Side-chain choices for a minibinder against the Obg domain of GTPase Obg

A phenylalanine, set beside a histidine on a helix, is the landmark of this site, which otherwise consists of loops. The target is the Obg domain of GTPase Obg from Psychrobacter sp., and the binder is a 64-residue minibinder. All structures and outcomes here come from a structural model, so treat them as plausible predictions that no measurement has checked.

Target sequence: MRFIDEAIVTVKAGDGGNGIVSFRREKYVPRGGPDGGDGGKGGDVFVVADDNTNTLVDYRYTRRYDAGRGENGHSKNCSGKGADNIYLRVPIGTTIVNNETGEVIGDLTEIGQELLIAKGGDGGLGNTHFKSSTNQAPRKATSGFEGELKELKFELKVV

Starting binder sequence: MSLEERIRELRKNGIDVKLIESDGKYLLIVELREDPDKFKVVPVDKMLEDPDMVKKVVKELYSQ

Predicted complex (target, then binder):
């Protein structure tokens, strides 16, 4: 086994967006029922095998990659938009290892193969979820969940 | 311990529990009965996965 190239990379998947507190506006009604939407999902981080990439050199210069945060919820029970995923291009033959635990997360052996390396956080709940018979106008919502944060080692093995 | 047993244990500790589905996942909304503004959302997966989760939820809600 021969090691030519490796890089240590920090990845942060996006946090979910917040749910919101909102109420429907109706003429001559002091307060409408809840209509706060949920937050959107934060972006996932993937690695993808790419035959146009031959080294890990870019990852020695840029060592941190953050996916976007999900959008907060909106009124009228509209969910916030999920964030786009990000895709880190690596050469075929790259192994992904959790640098903190030593666990092998996966190997990228085929062009276009994708591997999820950090999961984005779920969106928070809007106030519509907190409606009950005893609370018809709830003022509660939750924040989005945190996306995963990982320190990874990318290892490229050469024949 | 089943999800039903864990919910029952939360309720014995003065906690109201609501099961919801959001974005393809099952979640528990847990609230102190005496002060519903003290609440938490717990994924069902986490509730079942951690044998101490009921105790952690109770401690967290009463310490707010």
């Amino acid at each position: 086994m021969r090691f030519i190239d490796e890089a240590i990379v920090t990845v942060k998947a996006g946090d979910g967006g917040n749910g919101i507190v909102s109420f429907r506006r109706e003429k001559y009604v002091p307060r409408g029922g809840p209509d706060g939407g949920d937050g959107g999902k934060g972006g996932d981080v993937f690695v993808v095998a790419d035959d146009n990439t031959n080294t890990l050199v870019d990852y020695r210069y840029t060592r941190r990659y953050d996916a976007g945060r999900g959008e907060n919820g909106h009124s009228k029970n509209c969910s916030g938009k999920g964030a786009d995923n990000i895709y880190l291009r690596v050469p075929i033959g790259t192994t992904i290892v959790n640098n903190e635990t030593g666990e092998v997360i996966g190997d990228l052996t085929e062009i276009g193969q994708e591997l999820l390396i950090a999961k984005g956080g779920d969106g928070g709940l809007g106030n519509t979820h907190f409606k009950s018979s005893t609370n018809q106008a709830p003022r509660k919502a939750t924040s989005g969940f945190e996306g995963e944060l990982k320190e990874l080692k990318f290892e490229l093995k050469v024949v | 311990m089943s999800l039903e047993e864990r919910i029952r244990e939360l309720r014995k500790n003065g906690i109201d529990v609501k099961l919801i589905e959001s974005d393809g996942k099952y979640l528990l909304i847990v609230e102190l009965r005496e002060d519903p503004d003290k609440f938490k959302v717990v994924p069902v997966d986490k509730m079942l996965e951690d044998p101490d989760m009921v105790k952690k939820v109770v401690k967290e809600l009463y310490s707010q």

Each candidate makes one change to the working design, meaning the best binder so far, and is compared with it.

1. I20->V, on the binder's first strand, is predicted to strengthen binding. The starting design cannot be placed reliably on the target, whereas this candidate settles with V20 against target H129. Valine keeps isoleucine's branched shape but is one carbon smaller, so it may fit a tight space better, though there are no earlier contacts to compare. V20 is carried forward.

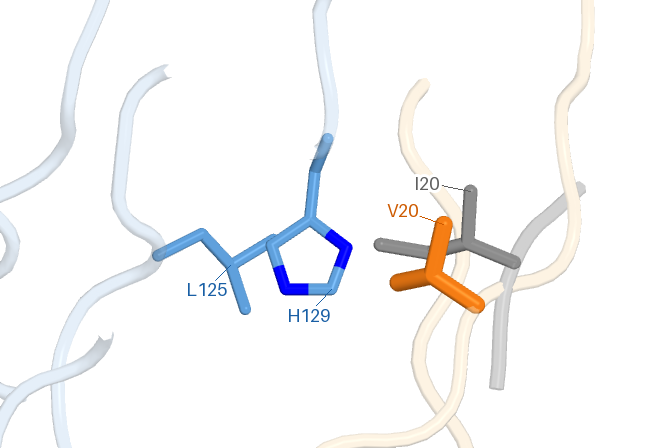
I20->V is shown near target L125 and H129, with the old side chain in gray, the new one in orange and target residues in blue. Here and below, any dashes link polar atoms that lie close in one sampled model; the text follows the consensus of the predictions, so the two can differ.

2. With D23->Q, in a binder loop, the candidate is predicted to bind more tightly. The aspartate only grazes target K41, while glutamine hydrogen bonds to the backbone of target G39 and rests against S79. A longer, neutral side chain plausibly suits this glycine-rich patch better than a negative charge near backbone carbonyls and target D38. Q23 joins the working design.

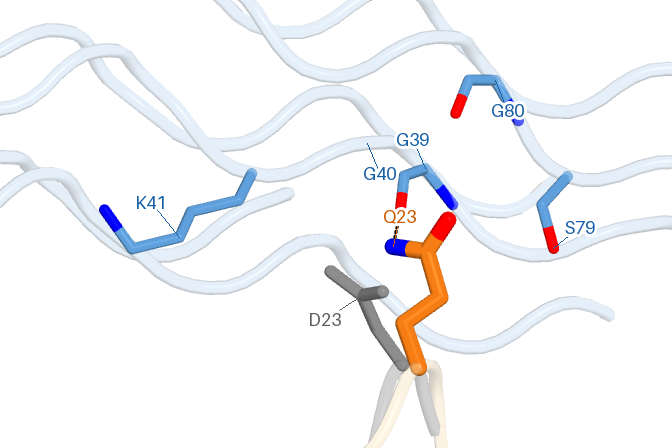
D23->Q is shown with target G39, G40, K41, S79 and G80.

3. V41->F, on the binder's third strand, is predicted to weaken binding greatly. Valine nestles among target L125, T142 and F145, and with phenylalanine the binder no longer has a dependable placement. The likely reason is that the ring is too large for a space valine already fills. V41 stays.

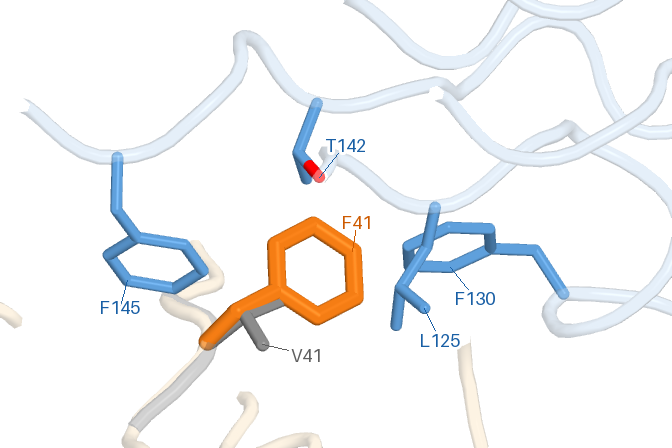
V41->F is overlaid on the working design's pose, beside target L125, F130, T142 and F145.

4. R6->K, in the binder's first helix, leaves predicted binding about the same. Neither side chain makes lasting contact with the target, and both are positive, so the interface has little reason to respond. The working design keeps R6.

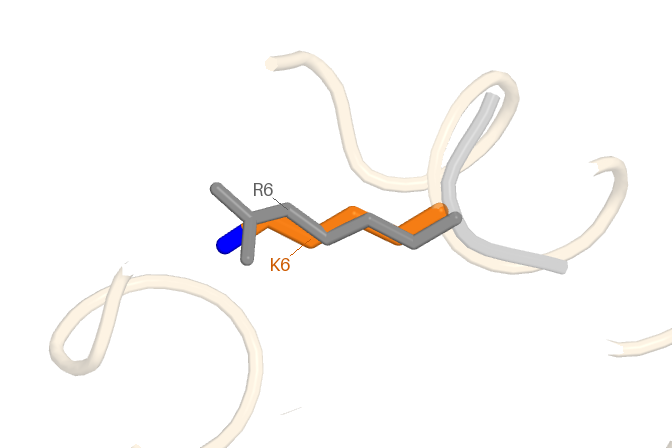
R6->K is shown with no target residue near enough to draw.

5. The candidate with I29->V, on the binder's second strand, is predicted to bind much more weakly. Isoleucine presses against target L125, H129 and F130, but valine only brushes L125 and F130. Binder V20 also loses its contact with H129. The same trim that helps at position 20 apparently leaves a gap in the hydrophobic packing here, so I29 is retained.

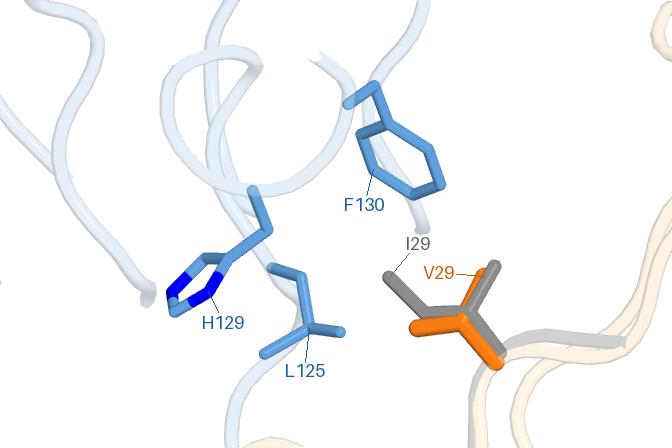
I29->V is shown facing target L125, H129 and F130.

6. Q23->Y, back in the binder loop, is predicted to weaken binding sharply. Tyrosine gives up the hydrogen bond to target G39, lies against G40 and S79, and bonds to the backbone of G80 instead. Those contacts look reasonable and do not explain so large a loss, although a rigid ring may be awkward between these target loops. Q23 remains.

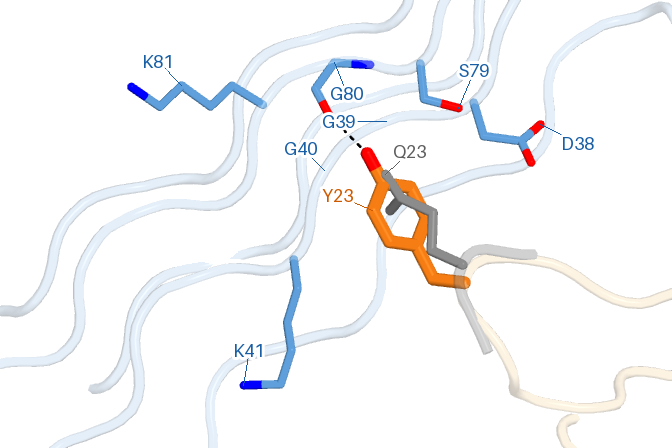
Q23->Y is shown among target D38 to K41 and S79 to K81.

7. Q23->L makes little difference to predicted binding. Leucine keeps the contact with target S79, but its side chain cannot hydrogen bond to G39. This suggests that the bond is dispensable, and that the gain in candidate 2 owes more to removing the charge or reaching S79. The working design continues with glutamine.

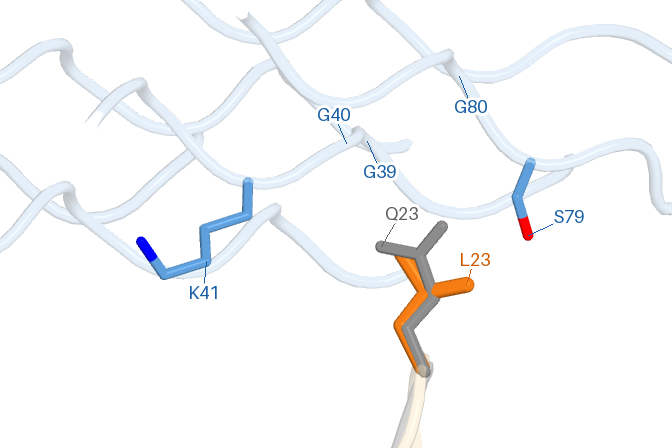
Q23->L appears alongside target G39, G40, K41, S79 and G80.

8. With F39->I, on the third strand, the binder is predicted to bind more weakly. Phenylalanine spans target F130, K140 and T142, while isoleucine reaches only F130, and binder I29 loses touch with target H129. A broad, flat ring probably covers this surface in a way that a shorter, branched side chain cannot. F39 is kept.

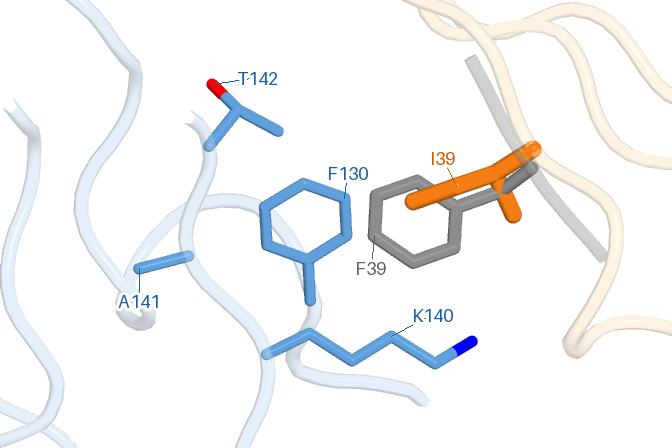
F39->I is shown with target F130, K140, A141 and T142.

9. S22->R, on the binder's first strand, is predicted to weaken binding severely. Serine hydrogen bonds to target D38, whereas the arginine candidate finds no convincing position on the target. Arginine complements aspartate in charge, so its much greater size is the more likely problem. The change is dropped.

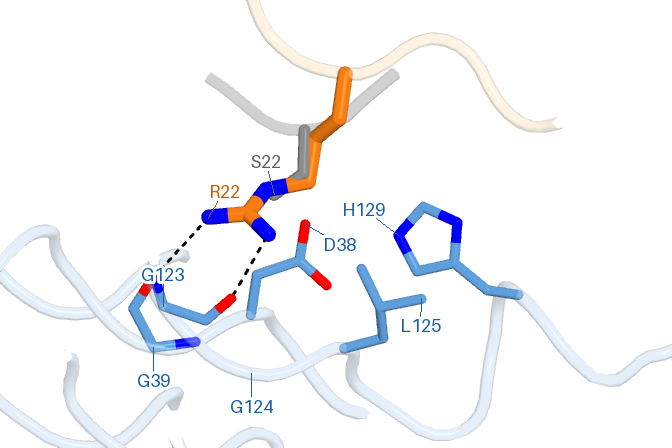
S22->R is shown near target D38, G39, G123, G124, L125 and H129.

10. L27->F, on the second strand, gives a binder predicted to bind much more tightly. Leucine contacts only target F145, while phenylalanine keeps that contact and extends to D122 and L125. Binder K18 also gains a hydrogen bond to the backbone of target K131. The ring seems to fill room that leucine leaves empty. F27 becomes part of the working design.

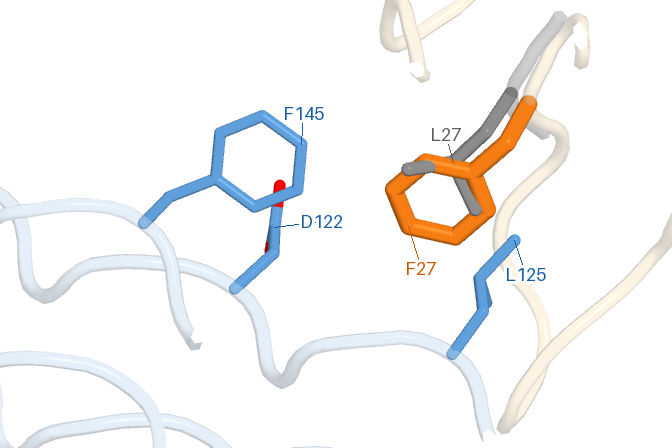
L27->F is shown beside target D122, L125 and F145.

11. Y26->E, on the binder's second strand, leaves predicted binding essentially unchanged. Neither residue has a persistent target contact. Neighboring side chains on a strand point in opposite directions, so position 26 presumably faces away from the surface that binder F27 meets. Y26 stays.

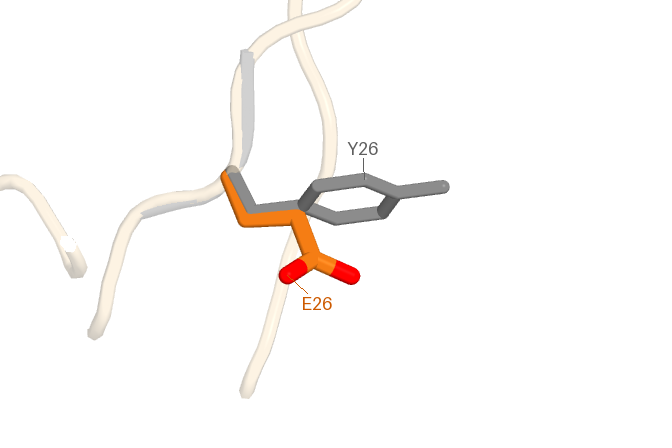
Y26->E is shown with no target residue within drawing distance.

12. After K18->N, on the binder's first strand, predicted binding is about level. Lysine hydrogen bonds to the backbone of target H129 and K131, and asparagine holds no stable contact. Such bonds may be worth little when water can replace them, which also suggests that candidate 10 gains mainly through its ring packing. K18 is retained.

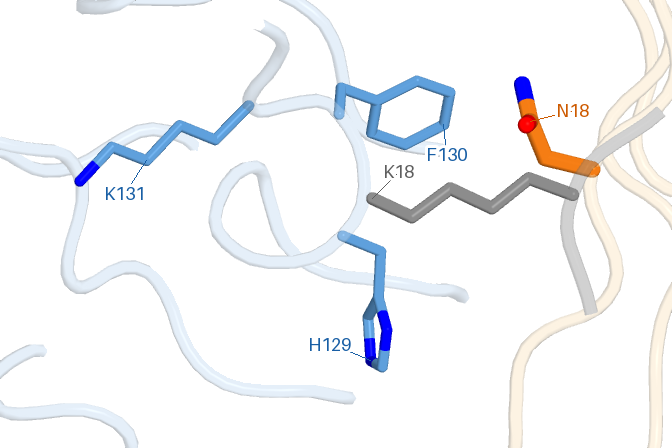
K18->N is shown next to target H129, F130 and K131.

13. The F27->Y candidate is predicted to bind about as tightly as the working design. Tyrosine still lies against target D122 and L125 and adds a hydrogen bond to D122. However, the contact with target F145 goes, as does the salt bridge between binder D45 and target K119. The gain and losses may roughly cancel, and F27 is kept.

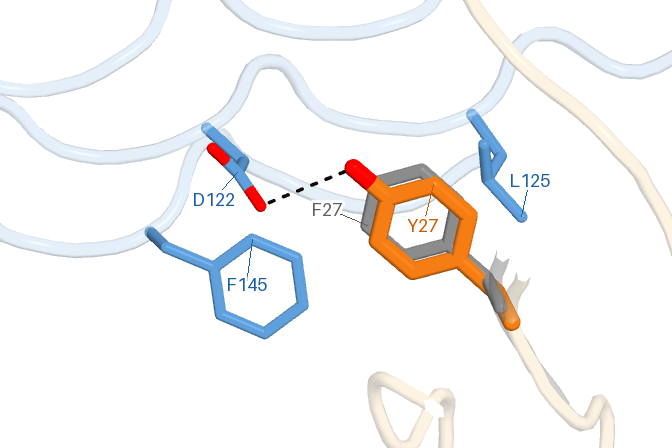
F27->Y appears with target D122, L125 and F145.

14. S22->R, now in a binder carrying F27, is again predicted to weaken binding greatly. This time arginine has a defined position, replacing serine's hydrogen bond with a salt bridge to target D38 and leaning on D38, L125 and H129. Meanwhile binder V20 loses target H129, and binder Q23 loses its bond to G39. Making room for arginine appears to disturb its neighbors at a cost the salt bridge cannot repay. S22 remains.

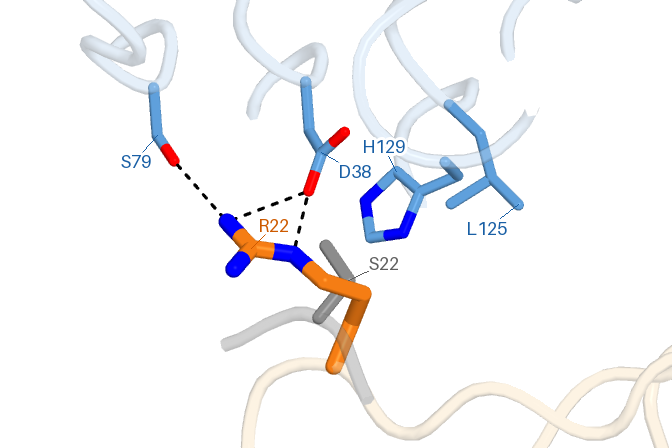
S22->R is shown with target D38, S79, L125 and H129.

15. F39->Y has no appreciable effect on predicted binding. In the current working design, phenylalanine touches target F130 and K140. Tyrosine preserves both contacts, adds T142 and hydrogen bonds to the backbone of A141. The ring seems to be what matters, with the new bond perhaps only offsetting the cost of taking a hydroxyl out of water. F39 stays.

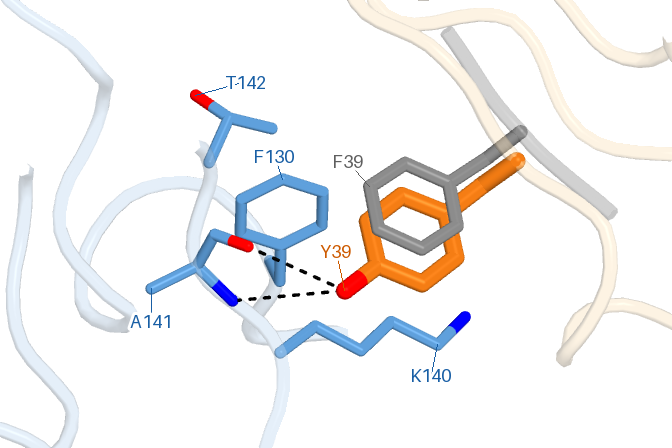
F39->Y is shown beside target F130, K140, A141 and T142.

16. With V20->L, the candidate is predicted to bind far more weakly. Leucine keeps valine's contact with target H129 and adds L125, while binder K18 loses its bond to target K131. Given candidate 12, that lost bond is unlikely to explain the drop. Since both leucine and isoleucine fare worse than valine here, crowding is the more consistent inference. V20 is kept.

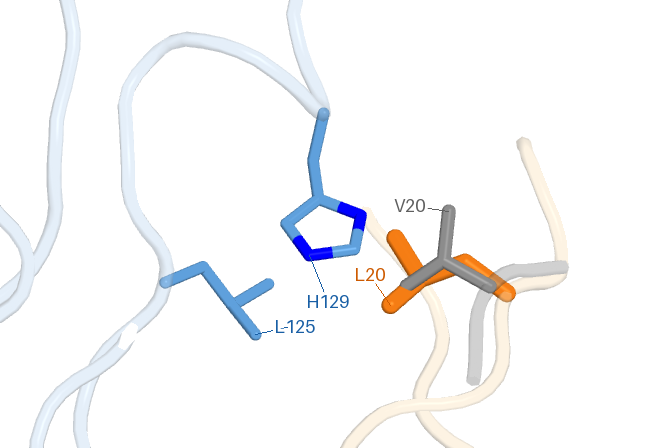
V20->L is shown against target L125 and H129.

17. F39->S is predicted to weaken binding. Serine hydrogen bonds to target K140 but gives up the ring's packing with F130 and K140. Target K140 also loses its salt bridge to binder E31 and its hydrogen bond to the backbone of binder P36. As with isoleucine, removing the ring seems to loosen nearby contacts too. The change is not carried forward.

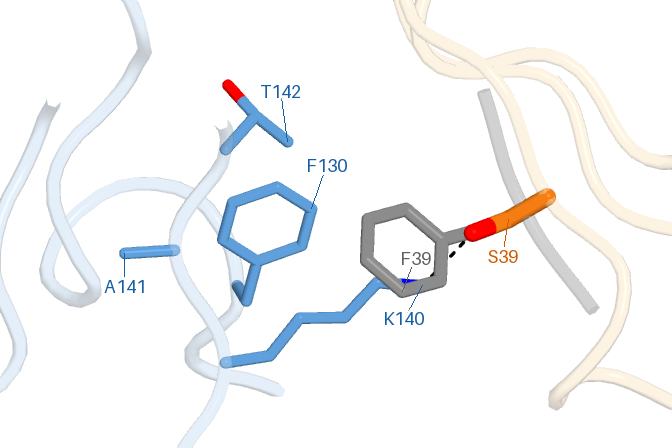
F39->S is shown near target F130, K140, A141 and T142.

The best design overall is candidate 10, which combines I20->V, D23->Q and L27->F. It has a confidently modelled interface and is predicted to bind far more tightly than the start.

Final binder sequence: MSLEERIRELRKNGIDVKLVESQGKYFLIVELREDPDKFKVVPVDKMLEDPDMVKKVVKELYSQ

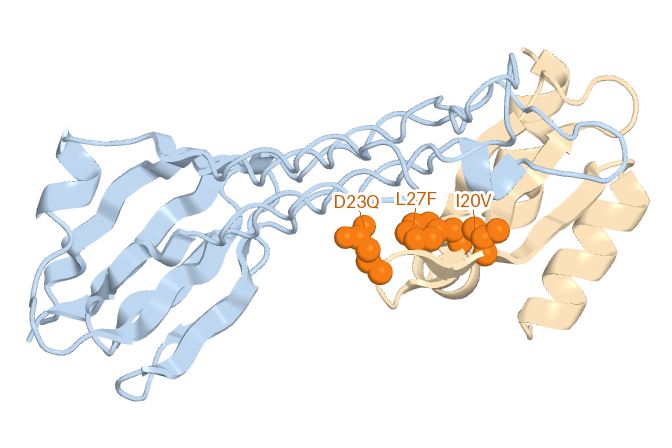
The final complex is shown with the target in pale blue, the binder in pale orange and the side chains that differ from the start as orange spheres.

For this target, the predictions favor a sheet of closely sized hydrophobic side chains over target L125, H129, F130 and F145. Binder positions 27 and 39 do best with an aromatic ring, either phenylalanine or tyrosine. Position 29 prefers isoleucine's reach to valine's, while positions 20 and 41 prefer valine to the larger residues tried.

Around that core, the predictions favor a small hydrogen-bonding serine at binder position 22, facing target D38, and a neutral, nonaromatic glutamine or leucine at 23, beside target S79. Binder K25, E31 and D45 form modelled salt bridges with target D122, K140 and K119 respectively, though no candidate changes them directly. Binder positions 6, 18 and 26 tolerate the changes tried.

The binder features to avoid, on these predictions, are extra bulk at 20, 22 or 41, a shorter side chain at 29, aspartate or tyrosine at 23, and loss of the ring at 27 or 39.